Designing an antibody Fv against a THAP-type domain-containing protein from Neoptera

The target is a THAP-type domain-containing protein from Neoptera, and the sequence shown may be only one domain of it.

Target sequence: MGGCTAVNCSNSRTKGFRLFRFPKDESRRKIWLQNCLRDQWVPTNSSELCEIHFEESQFEQHRQDGIKKLKPNAIPTLFNH

Starting antibody, heavy and light variable domains, with residues numbered sequentially along each chain: VH: EVQLQESGPSLVKPSQTLSLTCSVTGDSKLVRFLSWIRKFPGNKLEYMGYITSSGQTYYHPSLKSRISITRDTSKNQHYLQLSSVTTEDTATYYCANWFLEYWGEGTLVTVSA VL: DIVLTQSPATLSVTPGDSVSLSCRASQSDGSLYHWYQQKSHESPRLLIKYDDILNSGIPSRFSGSGSGTDFTLSINSVETEDFGMYFCQQQRGGRRTFGGGTKLEIK

Co-folded model of the target and the binder:
């Protein structure tokens, strides 16, 4: 099971984190890629970022069922390098 | 829900070092990387550099020999030092998060003999 | 290095006019572009992020468009509070570059 691809992040599903695949849409994919700051790297179809890289406002507000779900156009902005 | 505030002297003499502090209050995780930006007379903006959450820095090449960005995580404070200033360094100085979404109010620094 | 050219340098309009402000990069490199408004004695305010996404709290009369090297901020039906400076800002990885600005002023 792959983990989070963010620099200096070792979070994974087995550690209890939600992970989200990079968008297939090229313009959204570009945003995630640029904000990750990974030098000379291109995401694969299986590349993912964990929940800690998103502000709370980027998640669906109806999370009472216990599932963290990103909004359709969510943008990651929280990184620790 | 996050506030940034610049502080420091408003007047600095040529050849001295300009030193500013940015204080972060509120939800500090929104400001994990901290940027410094300045606005010159004539409404030109210059991105000066940033410091990461681990303390790594990036500096604009034109400033690299004179600039230092540091931080004190225990105080939620970040610091800008710019050495060997001239009157051309007169500007309003801002701190902001790395994505330039949350800005301080800015502080005018005049370099004058 | 990338040079950002904003044009025109000054744009004089009457409230109610619709306008477009241009930001042109010297080369296409997959960068992302953002737009800021700055009024006298205020900090810059983010209007449009990531080429064309309207920032939260910004009136819908503002919009962004463009690709490659040419990017545009459009203001539909300018209001009196819209006069001031407008800056485009390029994001490329960790690099940030501002354009020279366009002054929007009353005719």
């Amino acid at each position: 099971m792959g983990g989070c691809t963010a620099v200096n992040c070792s979070n994974s599903r087995t550690k209890g984190f939600r992970l989200f695949r990079f968008p297939k849409d090229e313009s959204r994919r570009k945003i995630w890629l640029q904000n990750c700051l990974r030098d000379q790297w291109v995401p694969t179809n299986s590349s993912e970022l964990c929940e800690i890289h998103f502000e709370e406002s980027q998640f669906e507000q109806h999370r009472q069922d216990g599932i963290k779900k990103l909004k359709p156009n969510a943008i990651p902005t929280l990184f620790n390098h | 829900e996050v506030q940034l505030q610049e502080s420091g002297p408003s007047l600095v003499k040529p050849s001295q070092t300009l030193s500013l502090t940015c204080s972060v209050t509120g939800d500090s995780k929104l400001v994990r990387f901290l940027s410094w930006i300045r606005k010159f007379p004539g409404n030109k903006l210059e991105y000066m550099g940033y410091i990461t959450s681990s303390g790594q820095t990036y500096y604009h090449p034109s400033l690299k020999s004179r600039i230092s960005i540091t931080r004190d995580t225990s105080k939620n404070q970040h610091y800008l030092q710019l050495s060997s200033v001239t009157t051309e360094d007169t500007a309003t100085y801002y701190c902001a998060n790395w994505f330039l979404e949350y800005w301080g109010e800015g502080t005018l620094v005049t370099v004058s003999a | 290095d990338i040079v950002l050219t904003q044009s025109p340098a000054t744009l004089s309009v009457t409230p109610g006019d619709s306008v477009s402000l241009s930001c042109r990069a010297s080369q296409s490199d997959g960068s992302l572009y953002h737009w800021y408004q700055q009024k006298s004695h205020e900090s810059p305010r983010l209007l449009i992020k990531y080429d064309d996404i309207l920032n939260s709290g910004i009136p819908s009369r503002f919009s962004g468009s463009g690709s490659g090297t040419d990017f545009t901020l459009s203001i539909n039906s300018v209001e009196t509070e819209d006069f001031g400076m407008y800056f485009c800002q390029q994001q490329r990885g960790g690099r940030r570059t501002f354009g020279g600005g366009t002054k929007l002023e009353i005719k």

Every structure and every binding outcome described here was computed by a model, and none of it should be read as an experimental finding.

The first variant carried one change to the starting design, heavy Phe99 to Tyr, in CDR-H3. Against the baseline, it was predicted to be about equivalent in binding, so the baseline kept Phe99. In the baseline, Phe99 packed against Asn35 and Thr77 of the target. Tyr99 kept both of those contacts, and its side chain added a hydrogen bond to the backbone of Asn35. Both residues are aromatic and close in size, which probably explains why the packing survived. The contacts do not show why the additional hydrogen bond brought no predicted gain.

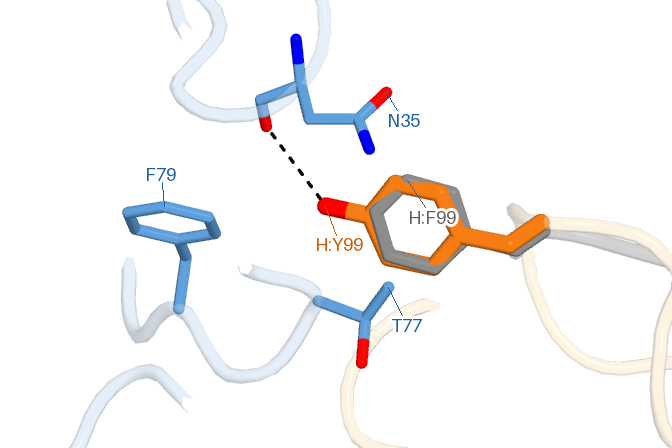
Heavy Phe99 to Tyr, with the old side chain in gray, the new one in orange and target residues Asn35, Thr77 and Phe79 in blue. The close-ups each come from a single predicted structure, whose polar contacts are dashed; a bond that most other predictions lack is treated as absent in the text.

The next variant changed light Ile53 to Phe, in CDR-L2. With this change, binding to the target was predicted to drop, and the baseline stayed as it was. Ile53 had made only slight contact with target Ile31 and Ile75, two nonpolar residues. Phe53 could not be placed with any confidence in the computed structure, so there are no new contacts to compare. One possible reason is that the larger aromatic side chain did not fit well at this edge of the interface, but the model does not establish that.

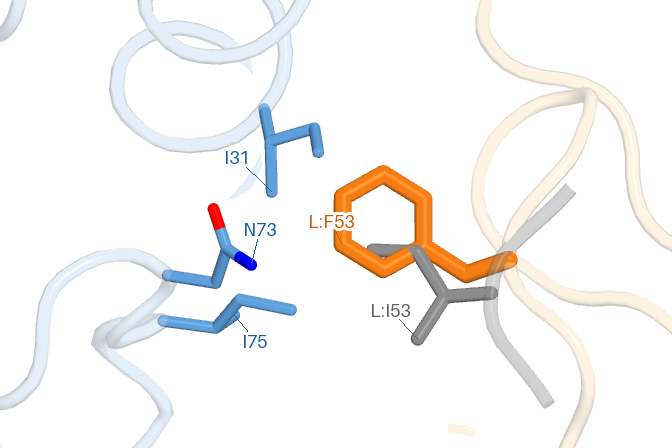
Light Ile53 to Phe, drawn with target residues Ile31, Asn73 and Ile75.

In the third variant the change was light Gly94 to Arg, in CDR-L3. It was predicted to boost affinity for the target, and Arg94 was carried forward into a new baseline. Gly94, which has no side chain, had come only lightly into contact with target Leu37. Arg94 packed against Leu37 and formed a salt bridge with target Asp39. Opposite charges attract, so the salt bridge probably contributed. There were shifts elsewhere too: the backbone of light Gly30 gained a hydrogen bond to target Lys30, while heavy Ser53 lost its packing on target Asn80.

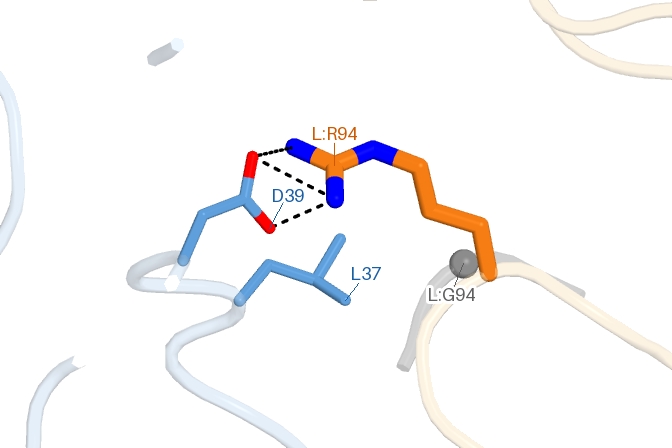
Light Gly94 to Arg, drawn with target residues Leu37 and Asp39.

Heavy Phe33 to Ile, in CDR-H1, came next. When this change was introduced, the complex with the target was predicted to be no different in strength, to within a small margin, and the baseline kept Phe33. In that baseline, Phe33 packed against Phe79, Asn80 and His81 of the target. Ile33 packed against His81 alone. Both side chains are nonpolar, and the one contact they shared may have been enough to hold the prediction level.

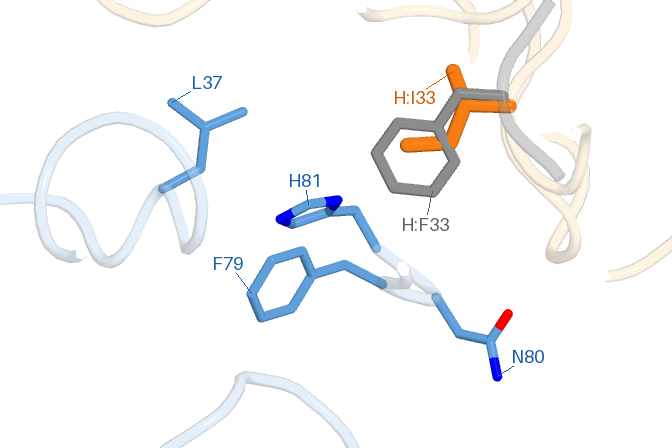
Heavy Phe33 to Ile, drawn with target residues Leu37, Phe79, Asn80 and His81.

The same position was then changed differently, heavy Phe33 to Thr. This had almost no effect on predicted binding, and again Phe33 stayed in the baseline. Thr33 is smaller and more polar, and it made only slight contact with target His81. Other contacts appeared around it: heavy Arg32 packed on target Phe79, heavy Trp98 packed on target His81, and the backbone of light Gly30 hydrogen-bonded to target Gln34. These may have offset the loss. Taken with Ile33, the result suggests that predicted binding did not depend on an aromatic ring at this position.

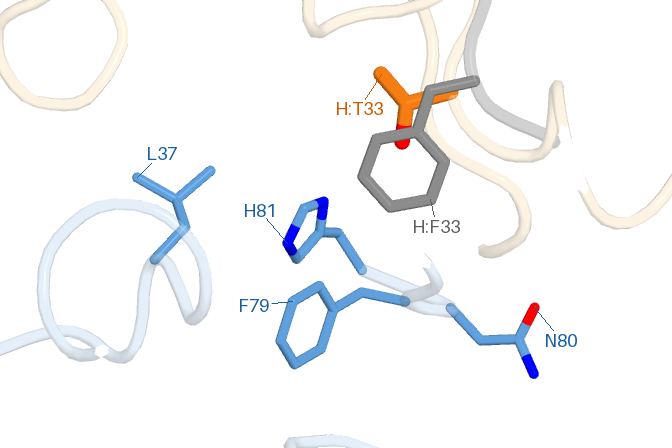
Heavy Phe33 to Thr, drawn with target residues Leu37, Phe79, Asn80 and His81.

The following variant altered the binder by light Tyr50 to Val, in CDR-L2. Its grip on the target was predicted to be greatly loosened, and the baseline kept Tyr50. That tyrosine packed against Ile31, Asn35 and Ile75 of the target and also hydrogen-bonded to Asn35. Val50 could not be placed confidently, so its own contacts are unknown. Valine is much smaller than tyrosine and has no polar group in its side chain, so it could neither cover the same surface nor replace that hydrogen bond, which likely accounts for much of the predicted loss.

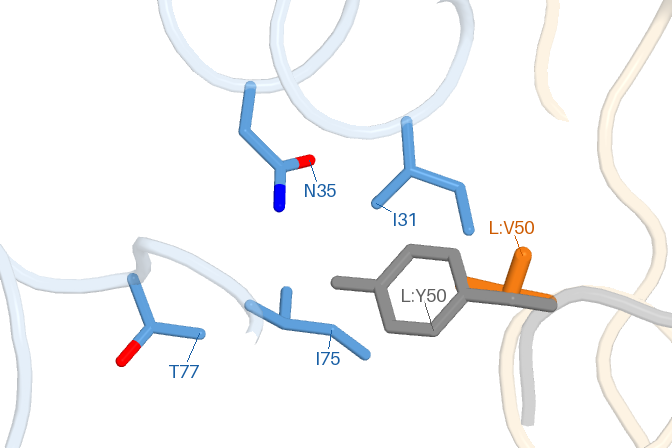
Light Tyr50 to Val, drawn with target residues Ile31, Asn35, Ile75 and Thr77.

Heavy Trp98 to Phe, in CDR-H3, was tried on the same baseline. The variant was predicted to be stronger than that baseline, and Phe98 was carried forward alongside light Arg94. Trp98 had packed against target Leu37, and Phe98 did the same. The only other recorded difference was a new hydrogen bond from the backbone of light Gly30 to target Gln34. The contacts therefore explain little of the gain. A smaller aromatic side chain may simply suit this spot better.

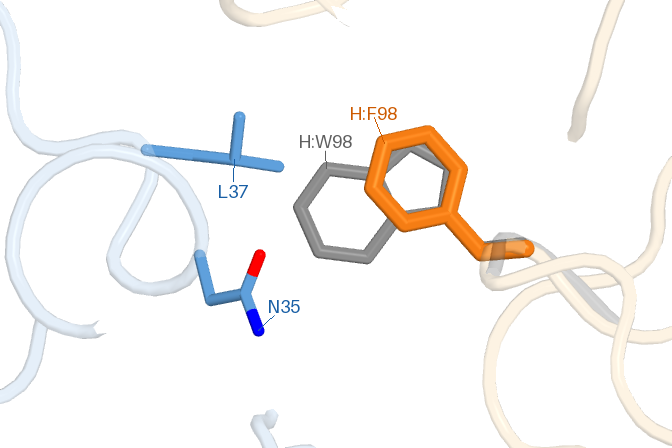
Heavy Trp98 to Phe, drawn with target residues Asn35 and Leu37.

Heavy Ser53 to Glu, in CDR-H2, followed. Given this change, binding to the target was predicted to stay about level, and the baseline kept Ser53. Ser53 hydrogen-bonded to target Asn80 and, through its side chain, to the backbone of target His81. Glu53 kept the bond to Asn80 and packed on that residue as well, but it lost the bond to His81. Heavy Phe33 also lost its packing on target Phe79. Glutamate is longer than serine and still polar, so gains and losses may roughly have cancelled.

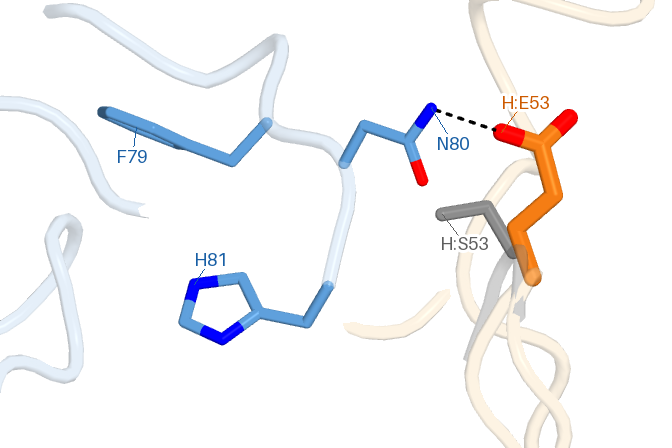
Heavy Ser53 to Glu, drawn with target residues Phe79, Asn80 and His81.

The next variant returned to CDR-H3 with heavy Phe98 to Ser. This change was predicted to compromise affinity for the target, so Phe98 stayed in the baseline. Phe98 had packed on target Leu37, whereas Ser98 made no steady contact with the target. A small, polar side chain is a poor partner for a nonpolar leucine, which is the likeliest reason. Contacts in the other heavy-chain loops shifted as well. Arg32 packed on target Leu78 instead of Asn80, and Phe33 lost its packing on target His81. Thr52 gave up its hydrogen bond to the backbone of His81 and packed on Asn80, while the side chain of Ser54 bonded to the backbone of Asn80.

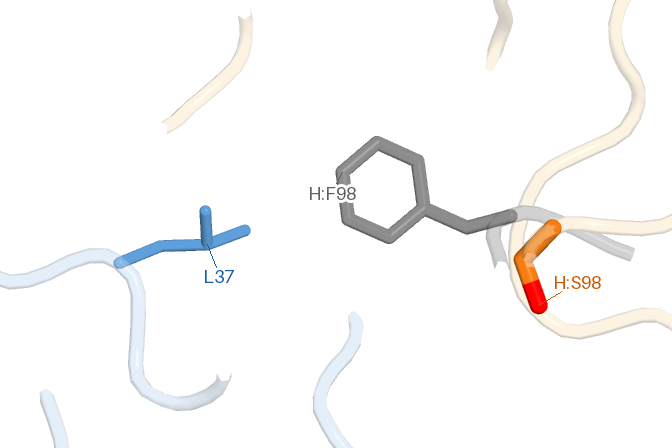
Heavy Phe98 to Ser, drawn with target residue Leu37.

Heavy Thr52 to Ser, in CDR-H2, was then tried. With it in place, the complex was predicted to be about as tight as before, and the baseline kept Thr52. The side chain of Thr52 hydrogen-bonded to the backbone of target His81 and also packed on that residue. Ser52 kept the hydrogen bond but lost the packing. Nearby, heavy Phe33 no longer packed on target Phe79, and heavy Ser54 lost its backbone-to-backbone hydrogen bond with His81. Serine and threonine both carry a hydroxyl group, and keeping it may have mattered more than the lost packing.

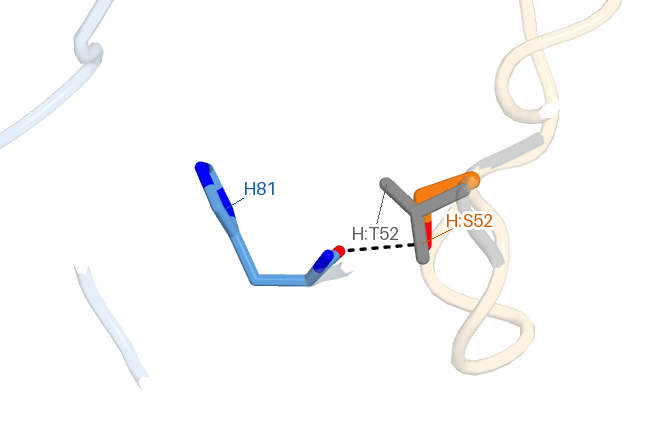
Heavy Thr52 to Ser, drawn with target residue His81.

Heavy Arg32 to Gln, in CDR-H1, had next to no effect on predicted binding, and the baseline kept Arg32. Arg32 packed on target Asn80. Gln32 made only slight contact with target Phe79 and Asn80, and heavy Phe33 lost its packing on Phe79. Arginine's positive charge had no acidic partner among its contacts here, so giving up that charge probably cost little.

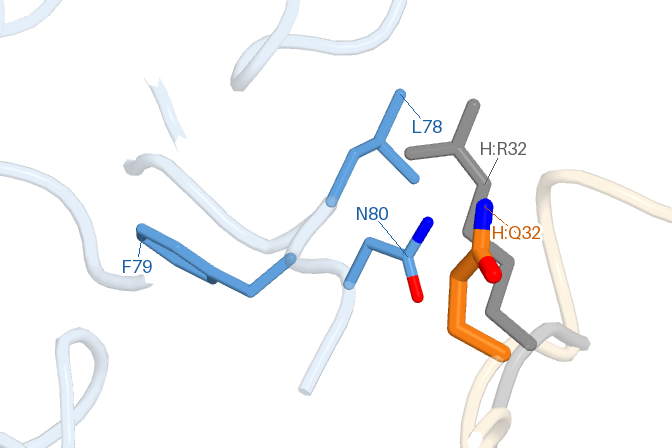
Heavy Arg32 to Gln, drawn with target residues Leu78, Phe79 and Asn80.

The binder was next altered by light Tyr50 to Leu, a second change at that CDR-L2 position. Its grip on the target was again predicted to be loosened by a large margin, and Tyr50 remained in the baseline. Tyr50 still packed on target Ile31, Asn35 and Ile75 and hydrogen-bonded to Asn35. Leu50 could not be placed confidently. Leucine is larger than valine and nonpolar, yet it fared no better than a large predicted loss. Like valine, it lacks both an aromatic ring and a polar group, and the two variants cannot show which of these mattered more.

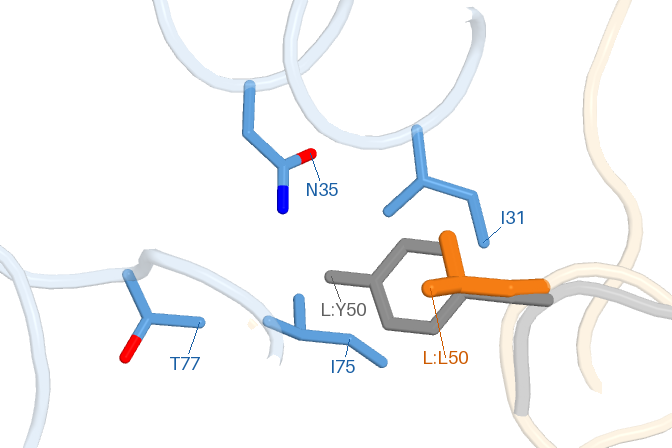
Light Tyr50 to Leu, with the variant laid onto the earlier design's pose and target residues Ile31, Asn35, Ile75 and Thr77 drawn.

Light Gly93 to Tyr, in CDR-L3, came after that. Compared with the baseline, this variant was predicted to be stronger, and Tyr93 joined light Arg94 and heavy Phe98 in the new baseline. The backbone of Gly93 had hydrogen-bonded to target Gln34. Tyr93 kept that backbone bond and added a side chain that packed on the same glutamine. Glycine has no side chain to offer, so the added contact is a reasonable explanation for the predicted gain.

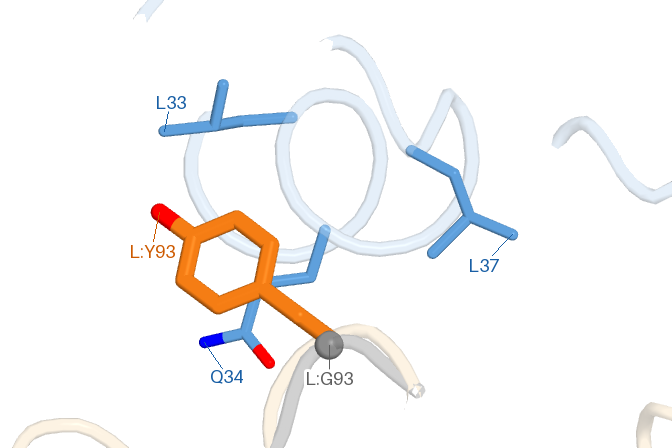
Light Gly93 to Tyr, drawn with target residues Leu33, Gln34 and Leu37.

The next variant changed heavy Gln56 to Ser, in CDR-H2. Binding to the target was predicted to stay about level, and the baseline kept Gln56. Neither Gln56 nor Ser56 made a steady contact with the target, which fits the flat result. The one recorded difference lay elsewhere, where heavy Thr52 lost its packing on target His81.

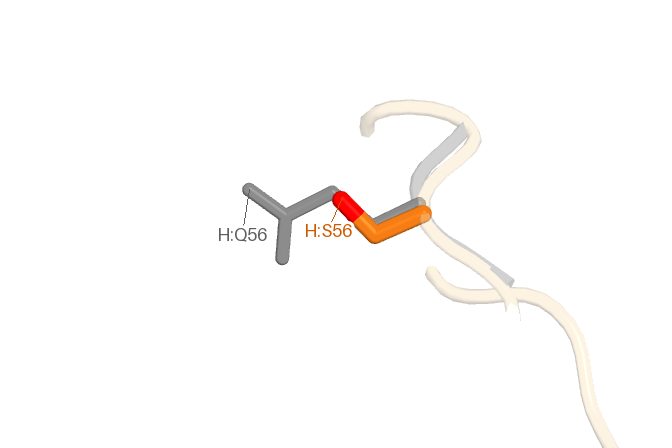
Heavy Gln56 to Ser, with no target residue close enough to be drawn.

Heavy Phe99 to Leu brought a second change at that CDR-H3 position. It was predicted to compromise affinity severely, and the baseline kept Phe99. Phe99 packed on target Asn35 and Thr77, while Leu99 packed on Glu55 and Thr77, so the contact with Asn35 was gone. Three contacts with target His81 also disappeared: the packing of heavy Thr52, the side-chain hydrogen bond of heavy Ser53 to its backbone, and the backbone-to-backbone hydrogen bond of heavy Ser54. Leucine lacks the aromatic ring that Phe and Tyr share, and that is the likeliest root of the loss.

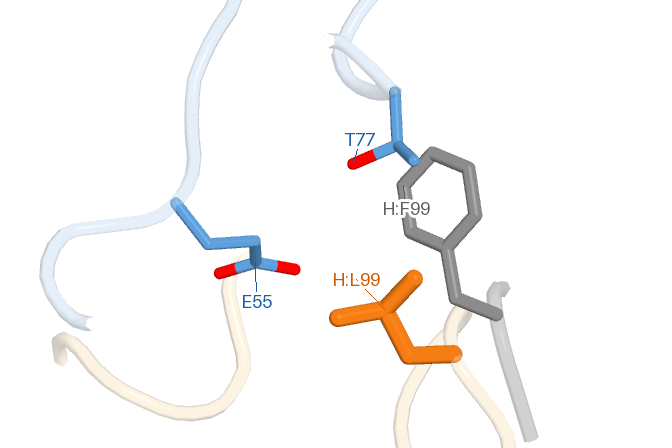
Heavy Phe99 to Leu, with the old binder laid onto the new pose and target residues Glu55 and Thr77 drawn.

The run ended there, and the best design was the baseline then standing. It differs from the start by three changes, light Gly94 to Arg, heavy Trp98 to Phe and light Gly93 to Tyr, and it was predicted to bind far more strongly than the starting design. The model was moderately confident in its interface.

Final design, heavy and light variable domains: VH: EVQLQESGPSLVKPSQTLSLTCSVTGDSKLVRFLSWIRKFPGNKLEYMGYITSSGQTYYHPSLKSRISITRDTSKNQHYLQLSSVTTEDTATYYCANFFLEYWGEGTLVTVSA VL: DIVLTQSPATLSVTPGDSVSLSCRASQSDGSLYHWYQQKSHESPRLLIKYDDILNSGIPSRFSGSGSGTDFTLSINSVETEDFGMYFCQQQRYRRRTFGGGTKLEIK

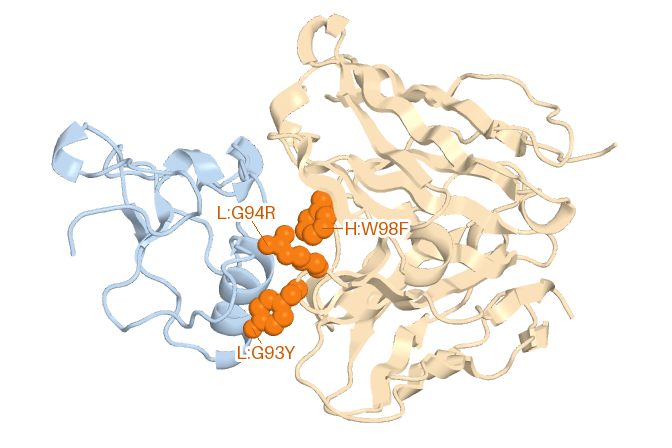
The whole final complex, with the target in pale blue, the binder in pale orange and the side chains that differ from the start as orange spheres.

What this target wants from a binder, as far as these predictions go, is a few well-matched side chains around its Asn35 and Leu37. Light position 50 favors tyrosine, which packs on Ile31, Asn35 and Ile75 and hydrogen-bonds to Asn35; the aliphatic replacements Val and Leu are both best avoided. Heavy position 99 favors an aromatic side chain against Asn35 and Thr77. Phe and Tyr were predicted to be about equal there, and Leu far worse.

Heavy position 98 faces Leu37 and favors phenylalanine over both tryptophan and the small, polar serine. At light position 94, arginine is favored because it reaches both Leu37 and the acidic Asp39, although no other side chain was tried, so the value of its charge cannot be separated from that of its packing. At light position 93, tyrosine is favored over glycine for its added contact with Gln34, again without a second variant to test the idea. At light position 53, the predictions favor keeping isoleucine over the bulkier phenylalanine.

The heavy-chain loops near Asn80 and His81 looked more forgiving. Single changes at heavy positions 32, 33, 52 and 53 rearranged contacts but left predicted binding about level, as did the change at position 56, which touches nothing steadily. They were tried one at a time, so the predictions do not show that several could be changed together.